The target was a Knr4/Smi1-like domain-containing protein from Bacillaceae: MEKEKIIEIINEYNDSIFLTGGVSVEQIGDIENKLNVILPDSYKWFLGQYGEGILLGIEIYGAGAKETNIPSCVKFTEKSREDDNLPKEYVMIEELGELAYCMDTSIFRNNECPIVSWDPINEEVGEEKFDDFYKYLYYRLDEMLD

The starting design was an 87-residue minibinder: SERQKFKRDSYVAVKELKVKALKLSAEVDADHSGLEDKLEQLQELYEELLEVVEAAGEFAGEHADAVEEFENTIAKVEKLIAEQKKQ

Here is the predicted structure of the unmutated complex.
Amino acid sequence: MEKEKIIEIINEYNDSIFLTGGVSVEQIGDIENKLNVILPDSYKWFLGQYGEGILLGIEIYGAGAKETNIPSCVKFTEKSREDDNLPKEYVMIEELGELAYCMDTSIFRNNECPIVSWDPINEEVGEEKFDDFYKYLYYRLDEMLD
Amino acid sequence: SERQKFKRDSYVAVKELKVKALKLSAEVDADHSGLEDKLEQLQELYEELLEVVEAAGEFAGEHADAVEEFENTIAKVEKLIAEQKKQ
């Protein structure tokens, strides 16, 4: 499935990947409290295993192993809520300037949330949608390998 | 669109340079030998970054955080070199 494929890509292309390292269940709970959301299992898996980083040129927001820094998913989600009217249930996971990818935590199916594109300039949801974080991340990584 | 693809390509290029710098920074943290050689490598990556950012044109400002991170990393290594020369 996509989870196993993601692990395989990370192991094979390690020279083009930098990950900060997994964070604790307590740190994940602190993120949920700060953002006032419940996170899907796939994203919590990513936080627990890898934290945050850059994978094949794709920066994925999450949390660093050192608790002295504000988690990037918190920092950029809160900034976008304030600056770009990002909906309160959205959690930002990647930004490309005129396009961002976010988890829509208002919708849960089998403990997973869809990933949607967000247009911060026009403050509206874009056309791209993925059923969960595993499908999103695998698609993005696979796109970089083609 | 082609504009979106161009913007994504510049983000990818910047992020790939950032990975190389982060790995060098981690090597510095683990082992303070060969700092002048590592500084030279960081400076070469920084020059490459500035070329990529300039080529991004109207999107260049979106990479200001990456530029600052590189400068901070270089400053860190310069400080370590200066500290070694004191003792």

The site combined target strands bearing I17, F18, I54 and E59 with loops containing N14 to S16, G57 and L96 to E98, plus M144 on a helix. It offered the binder's first helix hydrophobic side chains, acidic groups and exposed backbone. All structures and outcomes described here came from computation, and none was checked in the laboratory. Each mutant was built on and compared with the template, meaning the best design up to that point.

The first mutant carried K15Y. Binder K15 lay against target I54, G57 and E59 and formed a salt bridge with E59. Computed binding went down sharply. The mutant could not be placed reliably on the target, so its contacts were unknown, but a rigid aromatic ring may have been too bulky for the space.

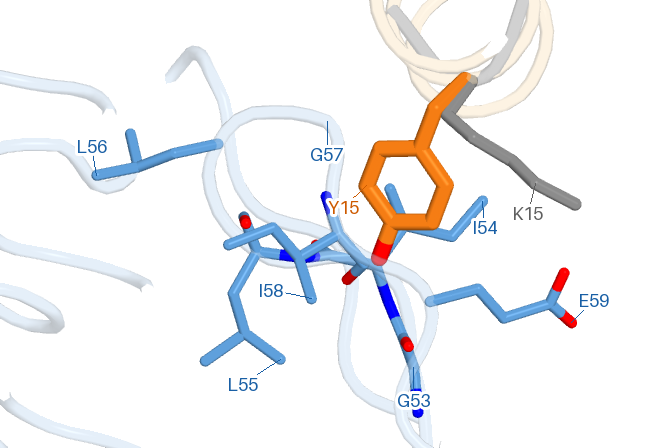
K15Y is overlaid on the template's pose near target I54, G57 and E59, with the old side chain gray, the new one orange and target residues blue. Here and below, any dashes link polar atoms that lie close in one sampled model; the discussion ignores those that don't recur across predictions.

R8L and L22Y were made together. Binder R8 rested on target L96, close to the like charge of target R140, while binder L22 touched target F18. The pair ranked far worse and gave no dependable binding arrangement. Any relief of charge repulsion was apparently outweighed, though the cost could not be assigned to either mutation.

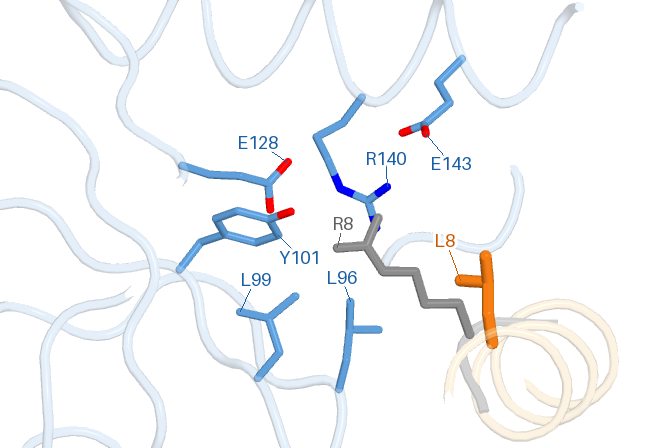
R8L is overlaid on the template's pose near target L96, L99 and R140.

K23R changed a lysine that touched target D15 and donated hydrogen bonds to the backbone of target N14 and I17. It was predicted to be highly deleterious, and no trustworthy pose emerged. Because arginine kept the positive charge, geometry was the likelier problem: the compact tip of lysine can sit between backbone carbonyls where a broad guanidinium group may not fit.

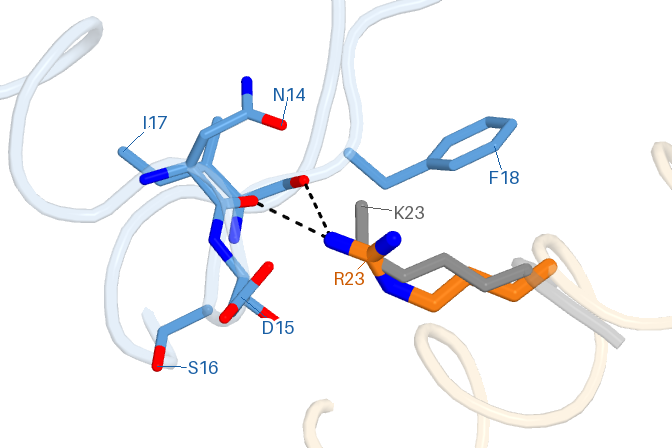
K23R is shown beside the target segment from N14 to F18.

The next mutant combined E16L and K18N. Binder E16 only grazed target G57, whereas binder K18 lay on target I54 and paired with target E59. This was a much poorer predicted binder, with no well-defined position on the target. Asparagine lacks both the reach and the charge of lysine, a plausible cause, although a contribution from E16L could not be excluded.

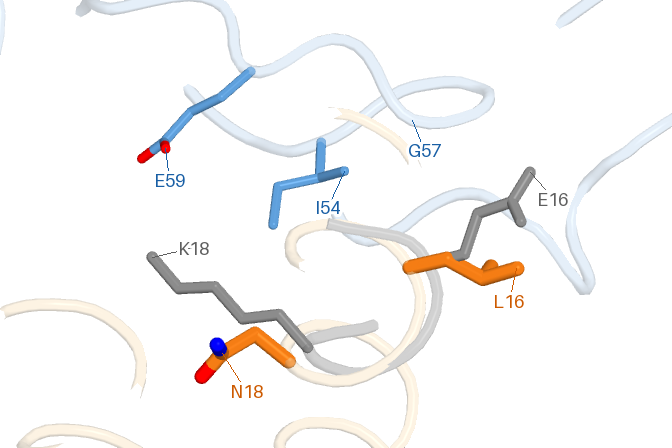
E16L and K18N are overlaid on the template's pose near target I54, G57 and E59.

R3S replaced an arginine near the start of the helix that formed a salt bridge with target E98. The mutation was predicted to be neutral, and the starting design remained the template. The serine made no lasting contact with the target. The bridge seemed dispensable, perhaps because binder K7 also paired with the same glutamate.

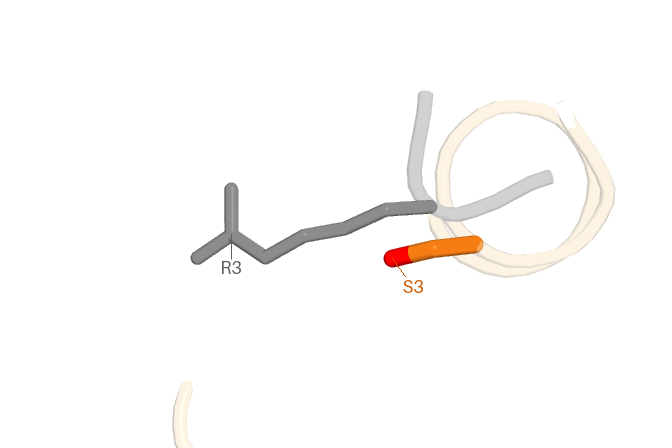
R3S is shown in an overlay, with no target residue close enough to be drawn.

Y11R and K18R were introduced as a pair. Binder Y11 leaned on target L96 and hydrogen-bonded to the backbone of target G97, and binder K18 contacted target I54 and E59. Computed binding went up greatly, and this mutant became the template. Binder R11 formed a hydrogen bond to the backbone of target L96 and a salt bridge with target E98. Binder R18 kept both contacts of the lysine, while binder K15 lost its bridge to target E59. Arginine probably suited these acidic surroundings through its reach and multiple hydrogen-bond donors, but neither mutation was tried alone.

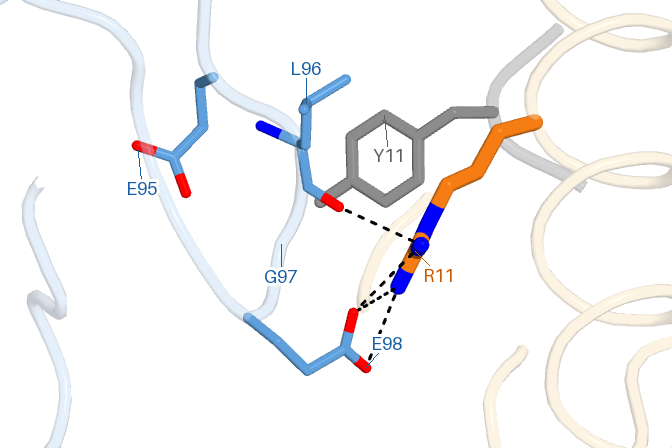
Y11R is shown with target E95, L96, G97 and E98.

On this template, K23D reversed the charge of the residue bonded to the backbone of target N14 and I17. The mutant ranked far worse. The binder adopted a different pose, in which the aspartate merely brushed target I54. A carboxylate cannot donate the hydrogen bonds that lysine made, and backbone carbonyls would be expected to repel it.

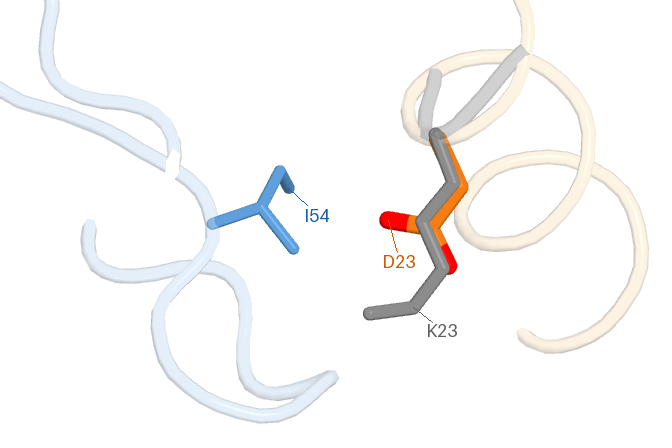
K23D is shown near target I54, with the template overlaid on the mutant's pose.

R11S and R18Y replaced the arginines that engaged target L96 and E98, and target I54 and E59, respectively. Together they were predicted to be very harmful. Binder S11 scarcely reached target G57, and binder Y18 kept target I54 but had no salt bridge. Binder K7 also lost its bridge to target E98. New contacts from binder Q4 to target E98 and from binder V12 to target G57 apparently could not make up for the missing charge pairs.

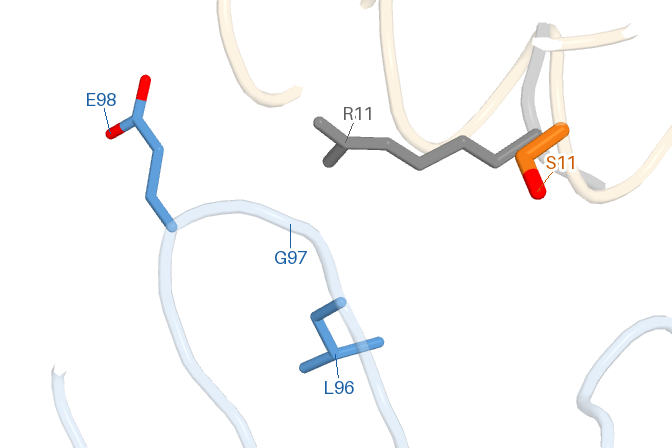
R11S is shown with target L96, G97 and E98.

A26L enlarged a residue that made only glancing contact with target F18. Computed binding was essentially unchanged, and the mutation was not kept. The leucine settled against target F18 and I54, but in a different overall pose. What the added hydrophobic contact offered may have been offset by that rearrangement.

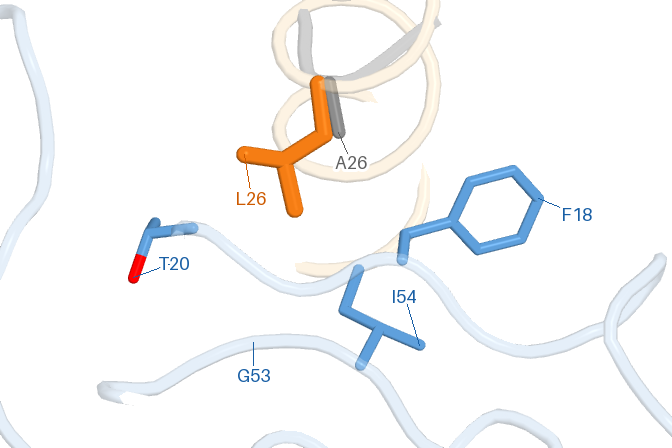
A26L is shown near target F18 and I54, with the template overlaid on the mutant's pose.

K15T altered a lysine that now lay along target G57, I58 and E59 without a salt bridge. The result was a far poorer predicted binder, for which no reliable pose was found. Threonine branches close to the backbone and is a weak helix former, so it may have fitted badly in the middle of the binding helix.

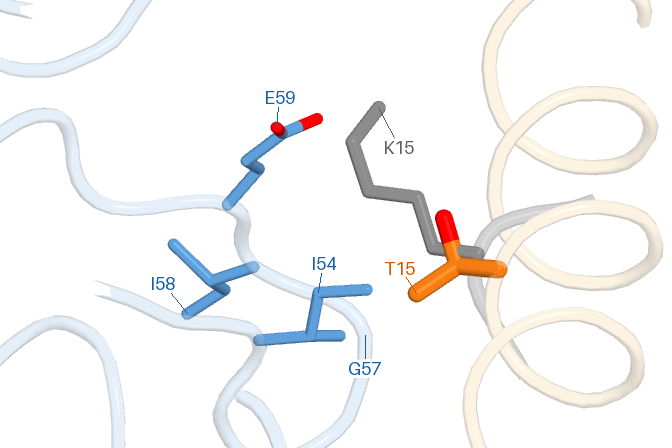
K15T is shown with target I54, G57, I58 and E59.

Another mutant paired R11N with L22I. Binder R11 bonded to target L96 and E98, and binder L22 rested on target F18. Computed binding dropped steeply. The isoleucine still touched target F18, but the asparagine only skimmed target G57. Once more, binder K7 lost its bridge to target E98, while binder Q4 and V12 gained contacts with target E98 and G57, respectively. The resemblance to the mutant containing R11S pointed to the shortening at position 11, although both mutants carried a second mutation.

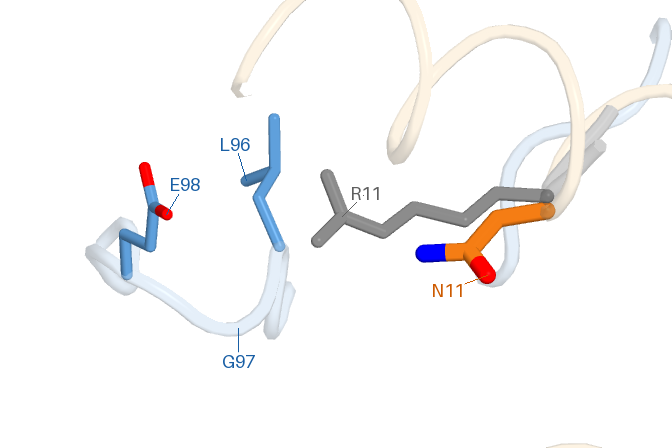
R11N is shown with target L96, G97 and E98.

V12T swapped a methyl group for a hydroxyl on the valine that contacted target M144. It ranked worse than the template. The threonine hardly touched the methionine, suggesting that a small hydrophobic contact had been useful in this design.

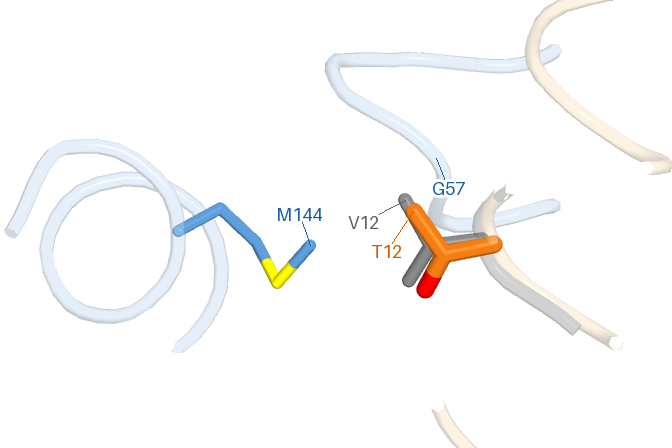
V12T is shown with target G57 and M144.

V12R put a long, charged side chain at the same position opposite target M144. It was predicted to be deleterious. The arginine formed a salt bridge with target E98 in an altered pose and left the methionine behind. The new charge pair was presumably worth less than the arrangement it displaced.

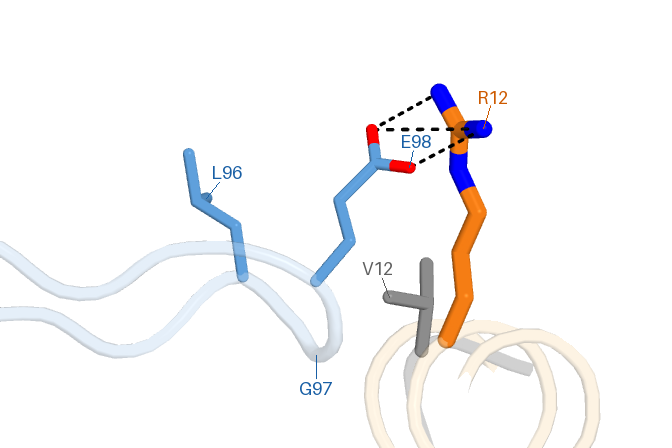
V12R is shown near target L96, G97 and E98, with the template overlaid on the mutant's pose.

V19A trimmed a valine nestled among target S16, I17, F18 and I54. This mutant ranked far below the template. The pose changed, and the alanine had no persistent target contact. The valine probably filled a hydrophobic hollow that helped hold the helix in register.

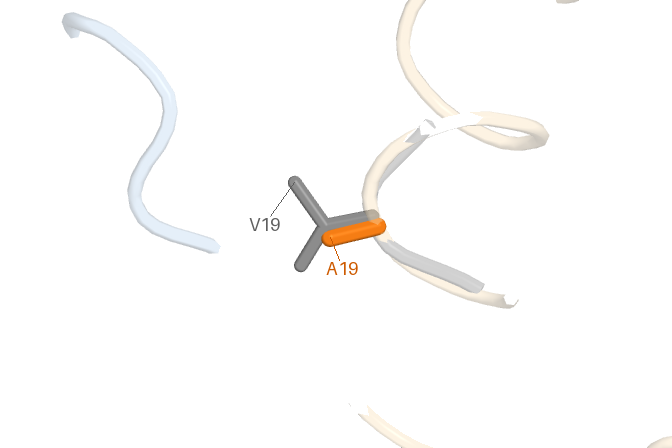
V19A is shown in an overlay, with no target residue close enough to be drawn.

K7R exchanged the lysine that bridged to target E98 for another basic residue. It was predicted to be beneficial and was carried into the template. Binder R7 lay against target G97, and its neighbours changed partners. Binder Q4 and R8 now touched target E98, with R8 forming the salt bridge, while binder R11 lost both its bridge to that residue and its hydrogen bond to target L96. The gain may have come from this reorganization around the loop, as no single contact clearly explained it.

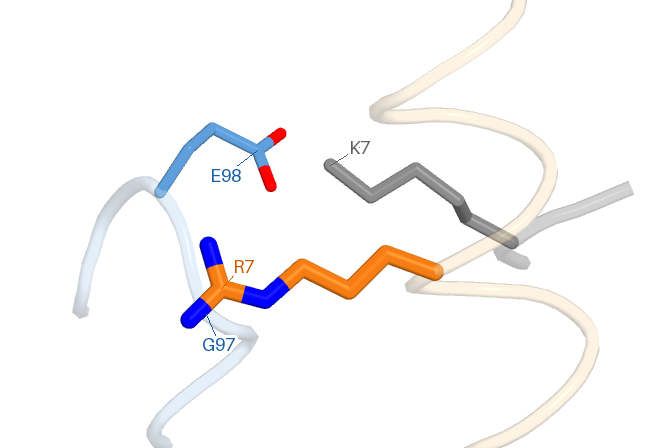
K7R is shown with target G97 and E98.

K23Q placed a neutral amide where lysine met target N14, D15 and I17. Computed binding went down. The glutamine lay on target F18 in a different pose, without the backbone hydrogen bonds. Taken with the arginine and aspartate mutants, this suggested that the site favored both the charge and the shape of lysine.

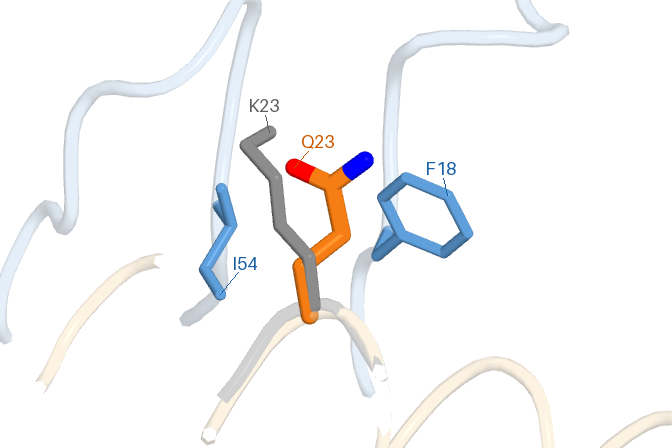
K23Q is shown near target F18 and I54, with the template overlaid on the mutant's pose.

K15N shortened the side chain that, in this template, touched target G57 and E59. The mutant was a better predicted binder and became the template. Binder N15 fitted against target I54 and G57 and hydrogen-bonded to the G57 backbone, and binder V12 also gained contact with that glycine. Binder R8 kept its bridge to target E98 but lay less closely against it, and binder R11 lost a bridge it had made to target E95. A small amide probably matched the exposed backbone better than bulky tyrosine or branched threonine, though those were tried on earlier templates.

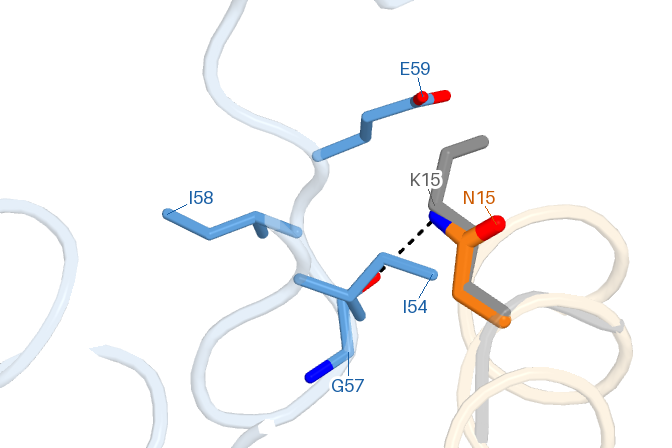
K15N is shown with target I54, G57, I58 and E59.

V12T was then made on this template, where the valine touched both target G57 and M144. Here it was predicted to be harmless, but it brought no gain and was not kept. The threonine made only faint contact with either residue. The contacts did not explain why the earlier penalty disappeared, although the nearby hydrogen bond from binder N15 may have reduced reliance on the valine.

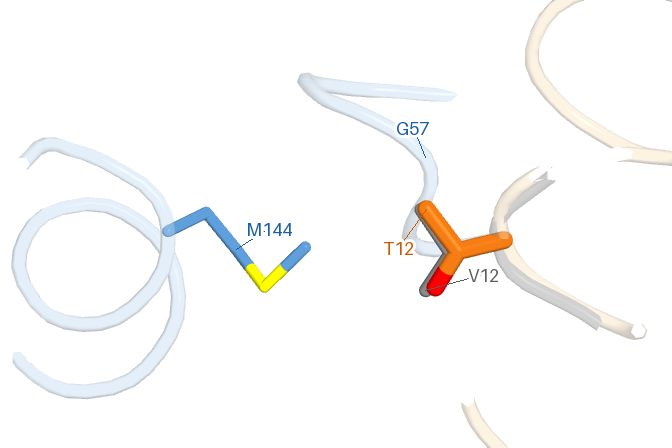
V12T is shown with target G57 and M144.

The best design overall carried K7R, Y11R, K15N and K18R, ranked far better than the start and had a confidently predicted interface: SERQKFRRDSRVAVNELRVKALKLSAEVDADHSGLEDKLEQLQELYEELLEVVEAAGEFAGEHADAVEEFENTIAKVEKLIAEQKKQ

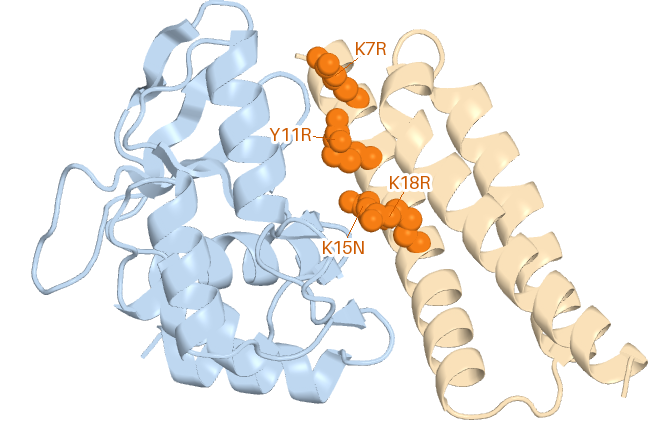
The whole final complex is shown with the target pale blue, the binder pale orange and the side chains that differ from the start as orange spheres.

For this target, the predictions favored a single helical face with distinct chemistry along its length. At one end, arginines at binder positions 7, 8 and 11, joined by Q4, covered the target loop from L96 to E98. In the middle, asparagine at position 15 bonded to the backbone of target G57, and arginine at position 18 lay across target I54 to pair with E59, though the benefits at positions 11 and 18 were only seen together. Valine at position 12 suited target M144, with threonine tolerated only in the final background. Farther along, binder V19 and L22 supplied hydrophobic contact around target F18, and binder K23 bonded to the backbone of target N14 and I17. Positions 3 and 26 were indifferent to the mutations tried.

The predictions disfavored replacing binder K23, shrinking V19, and placing tyrosine or threonine at position 15 or arginine at position 12. Every double mutant that removed a positive charge from position 8, 11 or 18 also ranked far worse, and no mutant that moved the helix into a different pose improved computed binding.